# Editing a nanobody against sporulation protein YabP

The target is sporulation protein YabP from Shimazuella, possibly a single domain of it.

Target sequence: MVQDSNKHHELILTNRNELEVSGVTGIESFDSEEFLLSTEYGYLGIRGQELHLKNLDLEQGIVSIRGQFLDISYLDVNHPRSDKTKSVLGRLFR

Starting nanobody, numbered sequentially rather than by an antibody scheme: DVQLQESGGGLVQAGGSLRLSCAASGSLLGFNQVGWWRQAPGKEREFVARIRKGVGPKLADSVKGRFTISIDSAENTLALQMNRLKPEDTAVYYCFALRKTVYWGQGTQVTVSS

Computed backbone of the complex, before any changes:
């Protein structure tokens, strides 16, 4: 069996102004205040100010973001659904 | 893959207007997000505006009230209407479209003279 060396998933926040995320499978949304990433361990919501997409390499599953970080949190979308998931995403992306 | 082509850039005097357009090889309504970033000489690329599917438009504070972003579904183009332009709006403007990854256009130059 081929080892899935995939993955570890790491968030490396340096000086609260540079964030590198591995294990990223895609970007769902982004602007200067919010990023929503899909990762191998769920959706990752990132909020801040003056956020910039510094690097994107989905072949290696790496996203690098620079800016002033305020909040980094996972969004649990495995919950049996209802409007709860929509409400959480709405607050993050308003 | 997705191909994006900007047009409408140019030279304009301060206070003037320009309309940028971005044509896409696929339907713009099929993307989670479409929008514009810009890059002035010697600066990092800066957010301008985006439309998020199901949510609608958002503009950077520096352009709010002066710029408008819209999709013309009949022409399948993304537009950025820029009014009351200022010299600090001088930059290369990049269209982007987001569907799991970000697709960028090649950029169009906007130069605002004082």
């Amino acid at each position: 069996m081929v080892q899935d060396s995939n993955k570890h998933h790491e968030l490396i926040l340096t000086n609260r102004n540079e964030l590198e995320v591995s294990g990223v499978t895609g970007i769902e949304s982004f602007d200067s205040e919010e990023f929503l990433l899909s990762t191998e361990y769920g959706y990752l919501g990132i909020r801040g100010q003056e956020l910039h997409l510094k690097n994107l390499d989905l072949e290696q599953g790496i996203v690098s973001i620079r800016g002033q970080f305020l909040d980094i949190s996972y969004l649990d979308v495995n919950h049996p659904r209802s409007d709860k998931t929509k409400s959480v995403l709405g607050r993050l992306f308003r | 893959d997705v191909q994006l082509q900007e047009s409408g850039g140019g030279l304009v005097q301060a206070g003037g207007s320009l309309r940028l357009s971005c044509a896409a090889s696929g339907s713009l309504l099929g993307f989670n997000q479409v929008g514009w970033w810009r890059q002035a000489p010697g600066k990092e690329r800066e957010f301008v505006a985006r439309i998020r599917k199901g949510v609608g438009p958002k503009l950077a504070d520096s352009v709010k009230g002066r710029f408008t972003i819209s999709i013309d579904s009949a022409e399948n183009t993304l537009a950025l209407q820029m009014n009351r332009l200022k010299p600090e709006d001088t930059a290369v403007y990049y269209c982007f479209a987001l569907r799991k990854t970000v697709y960028w256009g090649q950029g169009t130059q906007v130069t605002v003279s004082s």

Every structure and outcome here is a model's prediction, untested by experiment.

## Trial 1: K100G and T101D

Q: In the binder's CDR3, K100 hydrogen-bonds backbone to backbone with target I27, while T101 grazes target I27, L56 and L58. What happens with glycine and aspartate in their places?

A: The calculation favors the pair over the start, and both edits enter the running best. G100 keeps the backbone bond, and D101 only brushes target L58. Binder W37 gains packing against target F35 and L53, and binder E44 against target K54, though binder R45 loses its backbone bond to target H52. Glycine may let the loop settle more easily, but this trial cannot separate the edits.

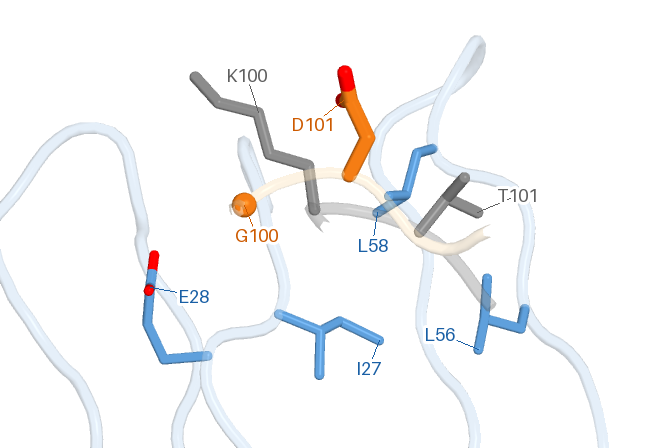
K100G and T101D near target I27, E28, L56 and L58, with old side chains gray, new ones orange and target residues blue. Here and below, any dashes link polar atoms that lie close in one sampled model; the description keeps to bonds found in a majority of the models.

## Trial 2: V55D and L98H

Q: V55 in CDR2 hardly reaches target F93, whereas L98 in CDR3 rests against target I27, S29 and F30. How do polar replacements fare?

A: They are strongly disfavored. D55 makes no lasting contact. H98 hydrogen-bonds to the backbone of target I27 and packs against I27 and E28, but leaves S29 and F30, to which binder Q33 also loses its hydrogen bonds. Poorer nonpolar cover for F30 may contribute.

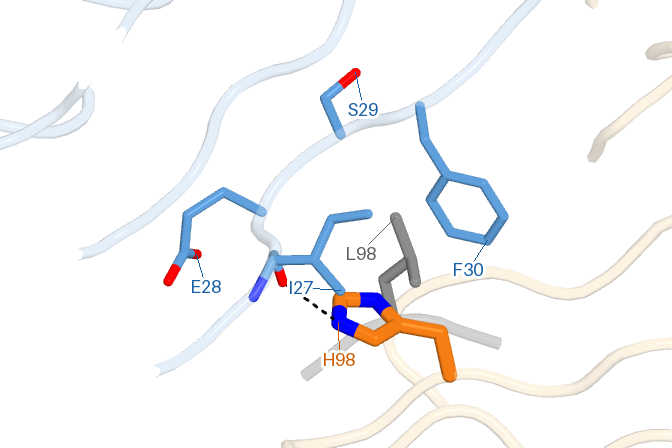
L98H beside target I27, E28, S29 and F30.

## Trial 3: K58D and G100E

Q: K58 in CDR2 forms salt bridges with target D31 and E33, and binder G100 bonds to the backbone of target I27. What if both become acidic?

A: The calculation disfavors this heavily and finds no reliable placement for the binder. Repulsion between D58 and the target's acidic pair is a plausible cause, though G100E may share the cost.

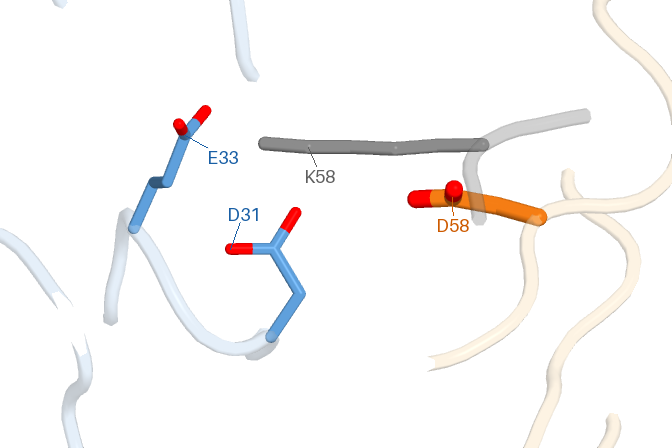
K58D with target D31 and E33.

## Trial 4: R52M and G100D

Q: R52 in CDR2 hydrogen-bonds to the backbone of target F93 and lies against F93 and R94. What comes of methionine here, with aspartate replacing the glycine paired with target I27?

A: This variant is disfavored relative to the running best. M52 still touches F93 but cannot donate the hydrogen bond, and D100 has no steady partner. Binder L98 also slips off target S29 and F30. Either lost bond to the target backbone could matter.

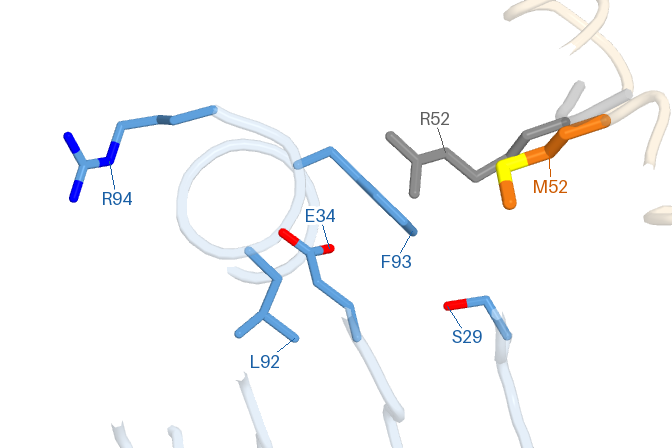
R52M among target S29, E34, L92, F93 and R94.

## Trial 5: G100V

Q: Binder G100 holds target I27 through backbone atoms alone. What does a valine side chain do there?

A: The calculation disfavors it. The backbone bond disappears, V100 merely skims target T25, G26 and I27, and binder R52 loses its packing against target R94. A branched residue probably restricts the loop's approach to this strand.

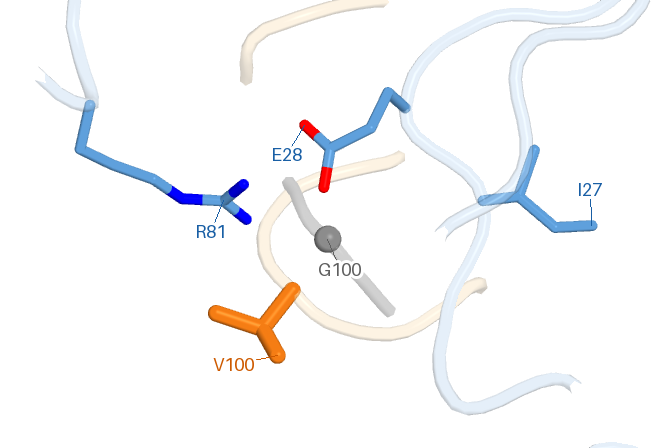
G100V near target I27, E28 and R81.

## Trial 6: F96I and G100Y

Q: F96 in CDR3 sits against target F30, and binder G100 pairs with target I27. Suppose the first gives up its ring and the second gains one?

A: The result is strongly disfavored. Yet I96 still meets F30, and Y100 keeps the backbone bond. Binder N32 gains a hydrogen bond to target E28, while binder Q33 loses its bond to target S29 and binder R52 leaves target R94. These shifts do not readily explain so large a drop.

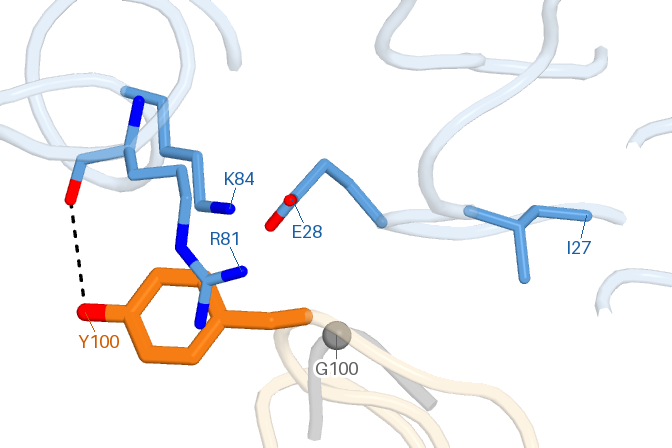
G100Y with target I27, E28, R81 and K84.

## Trial 7: R52M and V102K

Q: Binder R52 engages target F93 and R94, and V102 in CDR3 nestles against target I27, L56 and L58. How does methionine at 52 fare alongside lysine at 102?

A: The pair is disfavored by a wide margin, and no dependable complex emerges. Lysine would bring a charge into a nonpolar patch, possibly compounding the loss of the hydrogen-bond donor at 52.

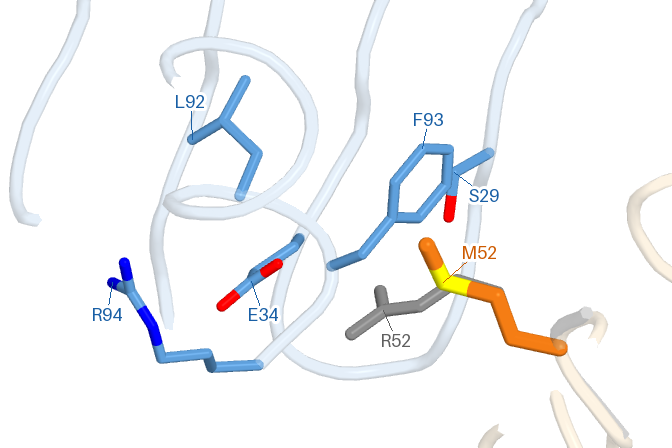
R52M, overlaid on the earlier design's pose, with target S29, E34, L92, F93 and R94.

## Trial 8: G100K

Q: Binder G100, bonded to target I27, returns to its original lysine while D101 stays. What follows?

A: The calculation strongly disfavors the reversal. The backbone bond survives, but binder R52 loses target R94 and binder V102 loses target L58. This isolates glycine's value in the running best. Since the bond alone is insufficient, glycine's flexibility or small size is the likely advantage.

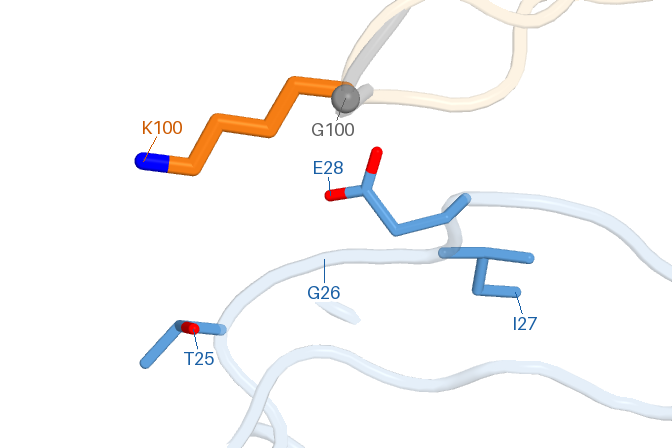
G100K alongside target T25, G26, I27 and E28.

## Trial 9: V55Y and L98F

Q: Binder V55 lightly touches target F93, and binder L98 covers target I27, S29 and F30. What do aromatic rings at both positions bring?

A: They are heavily disfavored, and the binder's position becomes uncertain. Phenylalanine may be too bulky against the target strand, but its effect cannot be separated from the tyrosine's.

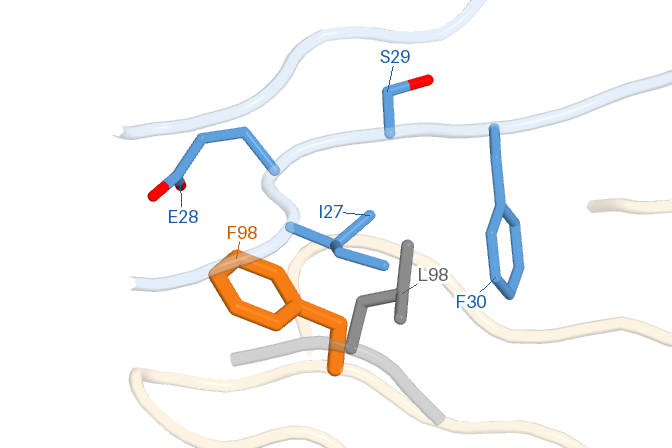
L98F, superimposed on the earlier design's pose, with target I27, E28, S29 and F30.

## Trial 10: V55W and F96W

Q: What if tryptophan replaces both binder V55, at the fringe of target F93, and binder F96, against target F30?

A: The calculation disfavors this sharply and yields no trustworthy arrangement of the chains. Crowding at either site is possible, though there are no contacts to confirm it.

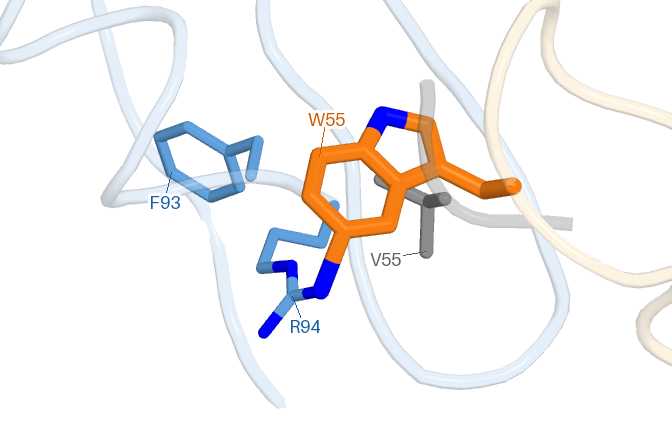
V55W near target F93 and R94.

## Trial 11: R52K

Q: Binder R52 bonds to the backbone of target F93 and packs against F93 and R94. How does lysine compare?

A: Lysine is favored, and R52K joins K100G and T101D in the running best. K52 retains the hydrogen bond but gives up the packing. A slimmer donor may fit more easily beside the positively charged R94, although the contacts alone do not explain the gain.

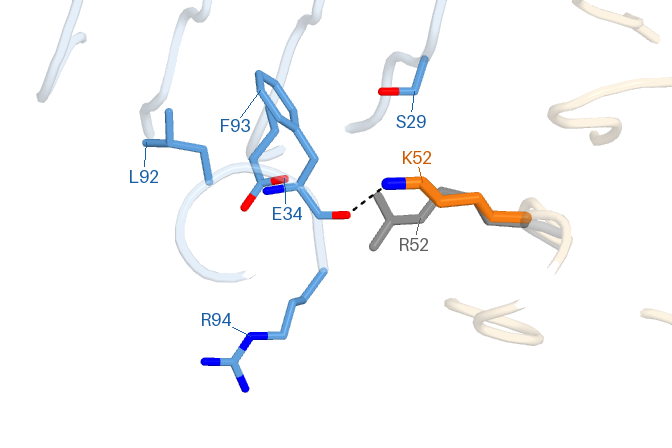
R52K among target S29, E34, L92, F93 and R94.

## Trial 12: F96Y and L98A

Q: Binder F96 and L98 both contact target F30, with L98 also reaching I27 and S29. What happens when one gains a hydroxyl and the other shrinks to alanine?

A: Against the new running best, the pair is disfavored. Y96 stays on F30, but A98 scarcely reaches I27 or F30, and binder V102 and W104 lose their packing against target L56. Thinner hydrophobic contact is a likely reason.

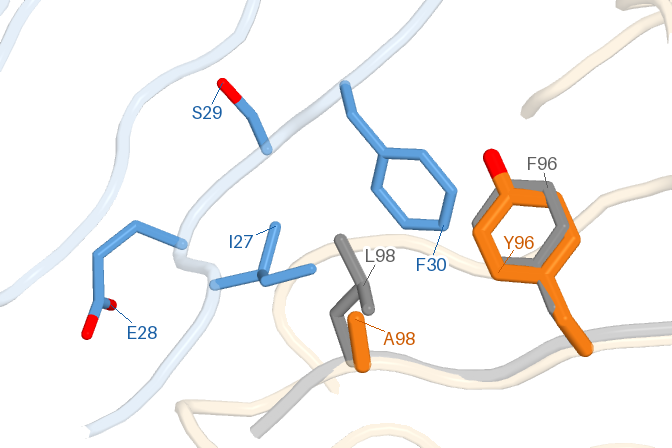
F96Y and L98A beside target I27, E28, S29 and F30.

## Trial 13: L98Y

Q: Binder L98 lies across target I27, S29 and F30. What does tyrosine do as the only edit?

A: It is strongly disfavored, leaving no convincing bound arrangement. Here position 98 alone is responsible, perhaps because a long, rigid ring cannot fit where leucine does.

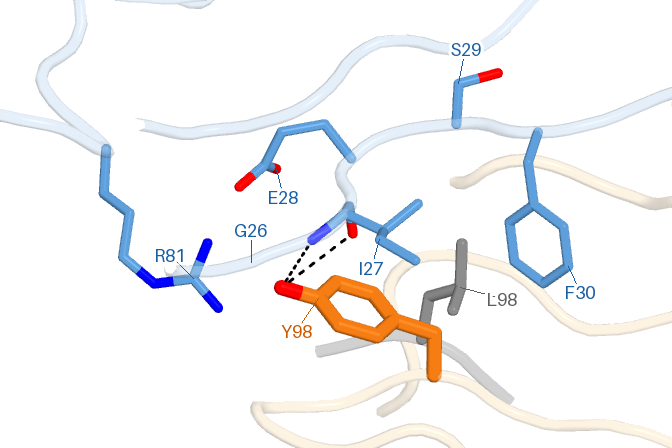
L98Y with target G26 through F30 and R81.

## Trial 14: V102M

Q: Binder V102 now leans on target L56 and L58. How does a longer nonpolar side chain fare?

A: The calculation disfavors methionine by a large margin. M102 keeps L56 and reaches target F30, but loses L58. This suggests that the patch needs valine's compact shape as well as its hydrophobicity.

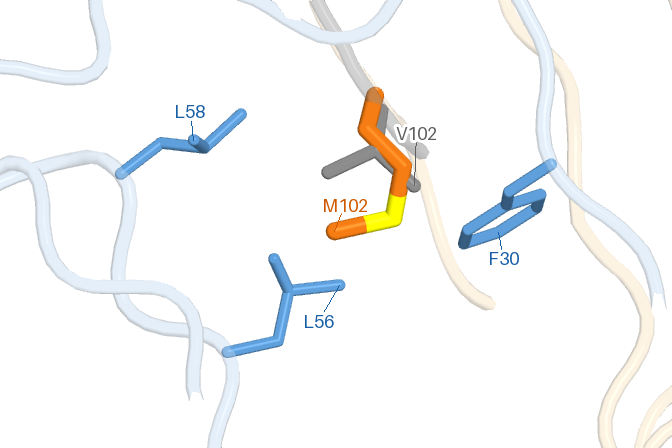
V102M near target F30, L56 and L58.

## Trial 15: L98V

Q: What if binder L98, against target I27, S29 and F30, becomes the shorter valine?

A: Valine is disfavored, though less severely than tyrosine. It keeps I27 and F30 and trades S29 for target E28. Leucine's reach and branching probably match this strand better.

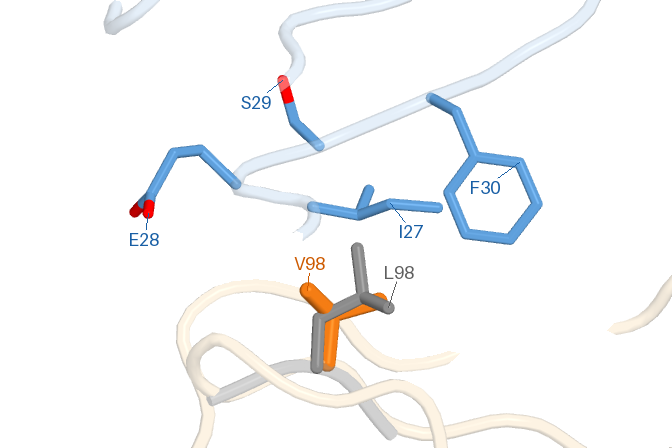
L98V beside target I27, E28, S29 and F30.

## Trial 16: D101T

Q: Binder D101 only brushes target I27 and L58. What does restoring threonine do?

A: The calculation is essentially indifferent, so the running best keeps D101. T101 makes the same glancing contacts, although binder V102 loses its packing against L58. Together with trial 8, this points to K100G as the useful edit in trial 1.

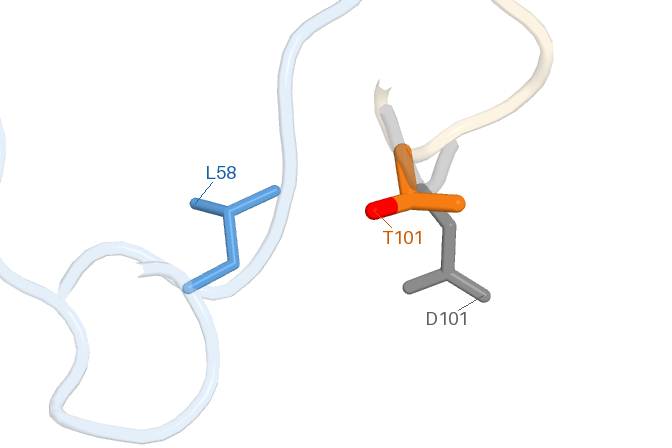
D101T near target L58.

## The overall best design

The best design carries R52K, K100G and T101D, and the calculation strongly favors it over the start, with a confidently predicted interface.

Final sequence: DVQLQESGGGLVQAGGSLRLSCAASGSLLGFNQVGWWRQAPGKEREFVARIKKGVGPKLADSVKGRFTISIDSAENTLALQMNRLKPEDTAVYYCFALRGDVYWGQGTQVTVSS

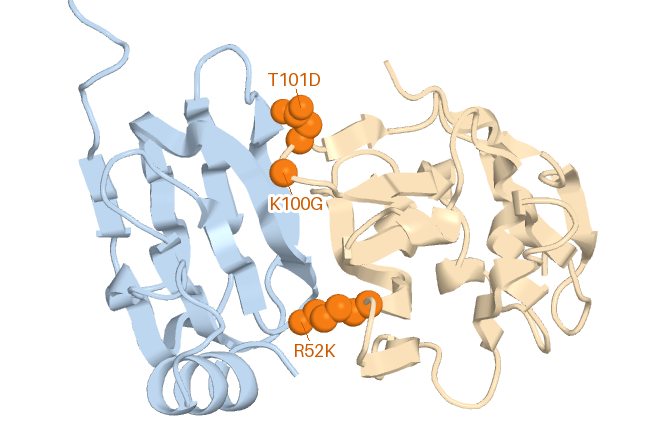
The final complex, with the target pale blue, the binder pale orange and side chains that differ from the start as orange spheres.

## What this target wants from a binder

The predictions favor closely fitted nonpolar side chains around target F30 and the neighboring I27, L53, L56 and L58. Binder W37, F96, L98, V102 and W104 supply them. Shape matters: leucine is preferred to both valine and tyrosine at 98, and valine to methionine at 102. Binder F96 changes only in paired edits, so its own requirements are less certain.

Around this core, the favored design sets positive binder R50 and K58 against target D31, with K58 also reaching target E33. Binder lysine 52 donates a hydrogen bond to the backbone of target F93, and binder glycine 100 pairs with the backbone of target I27. Binder N32, Q33 and framework residues 44 to 47 add modelled contacts that no edit tests directly.

The predictions argue against adding a side chain at binder position 100, resizing 98 or lengthening 102. More tentatively, since the evidence comes from paired edits, they discourage an acid at 58, a charge at 102 and removal of the donor at 52.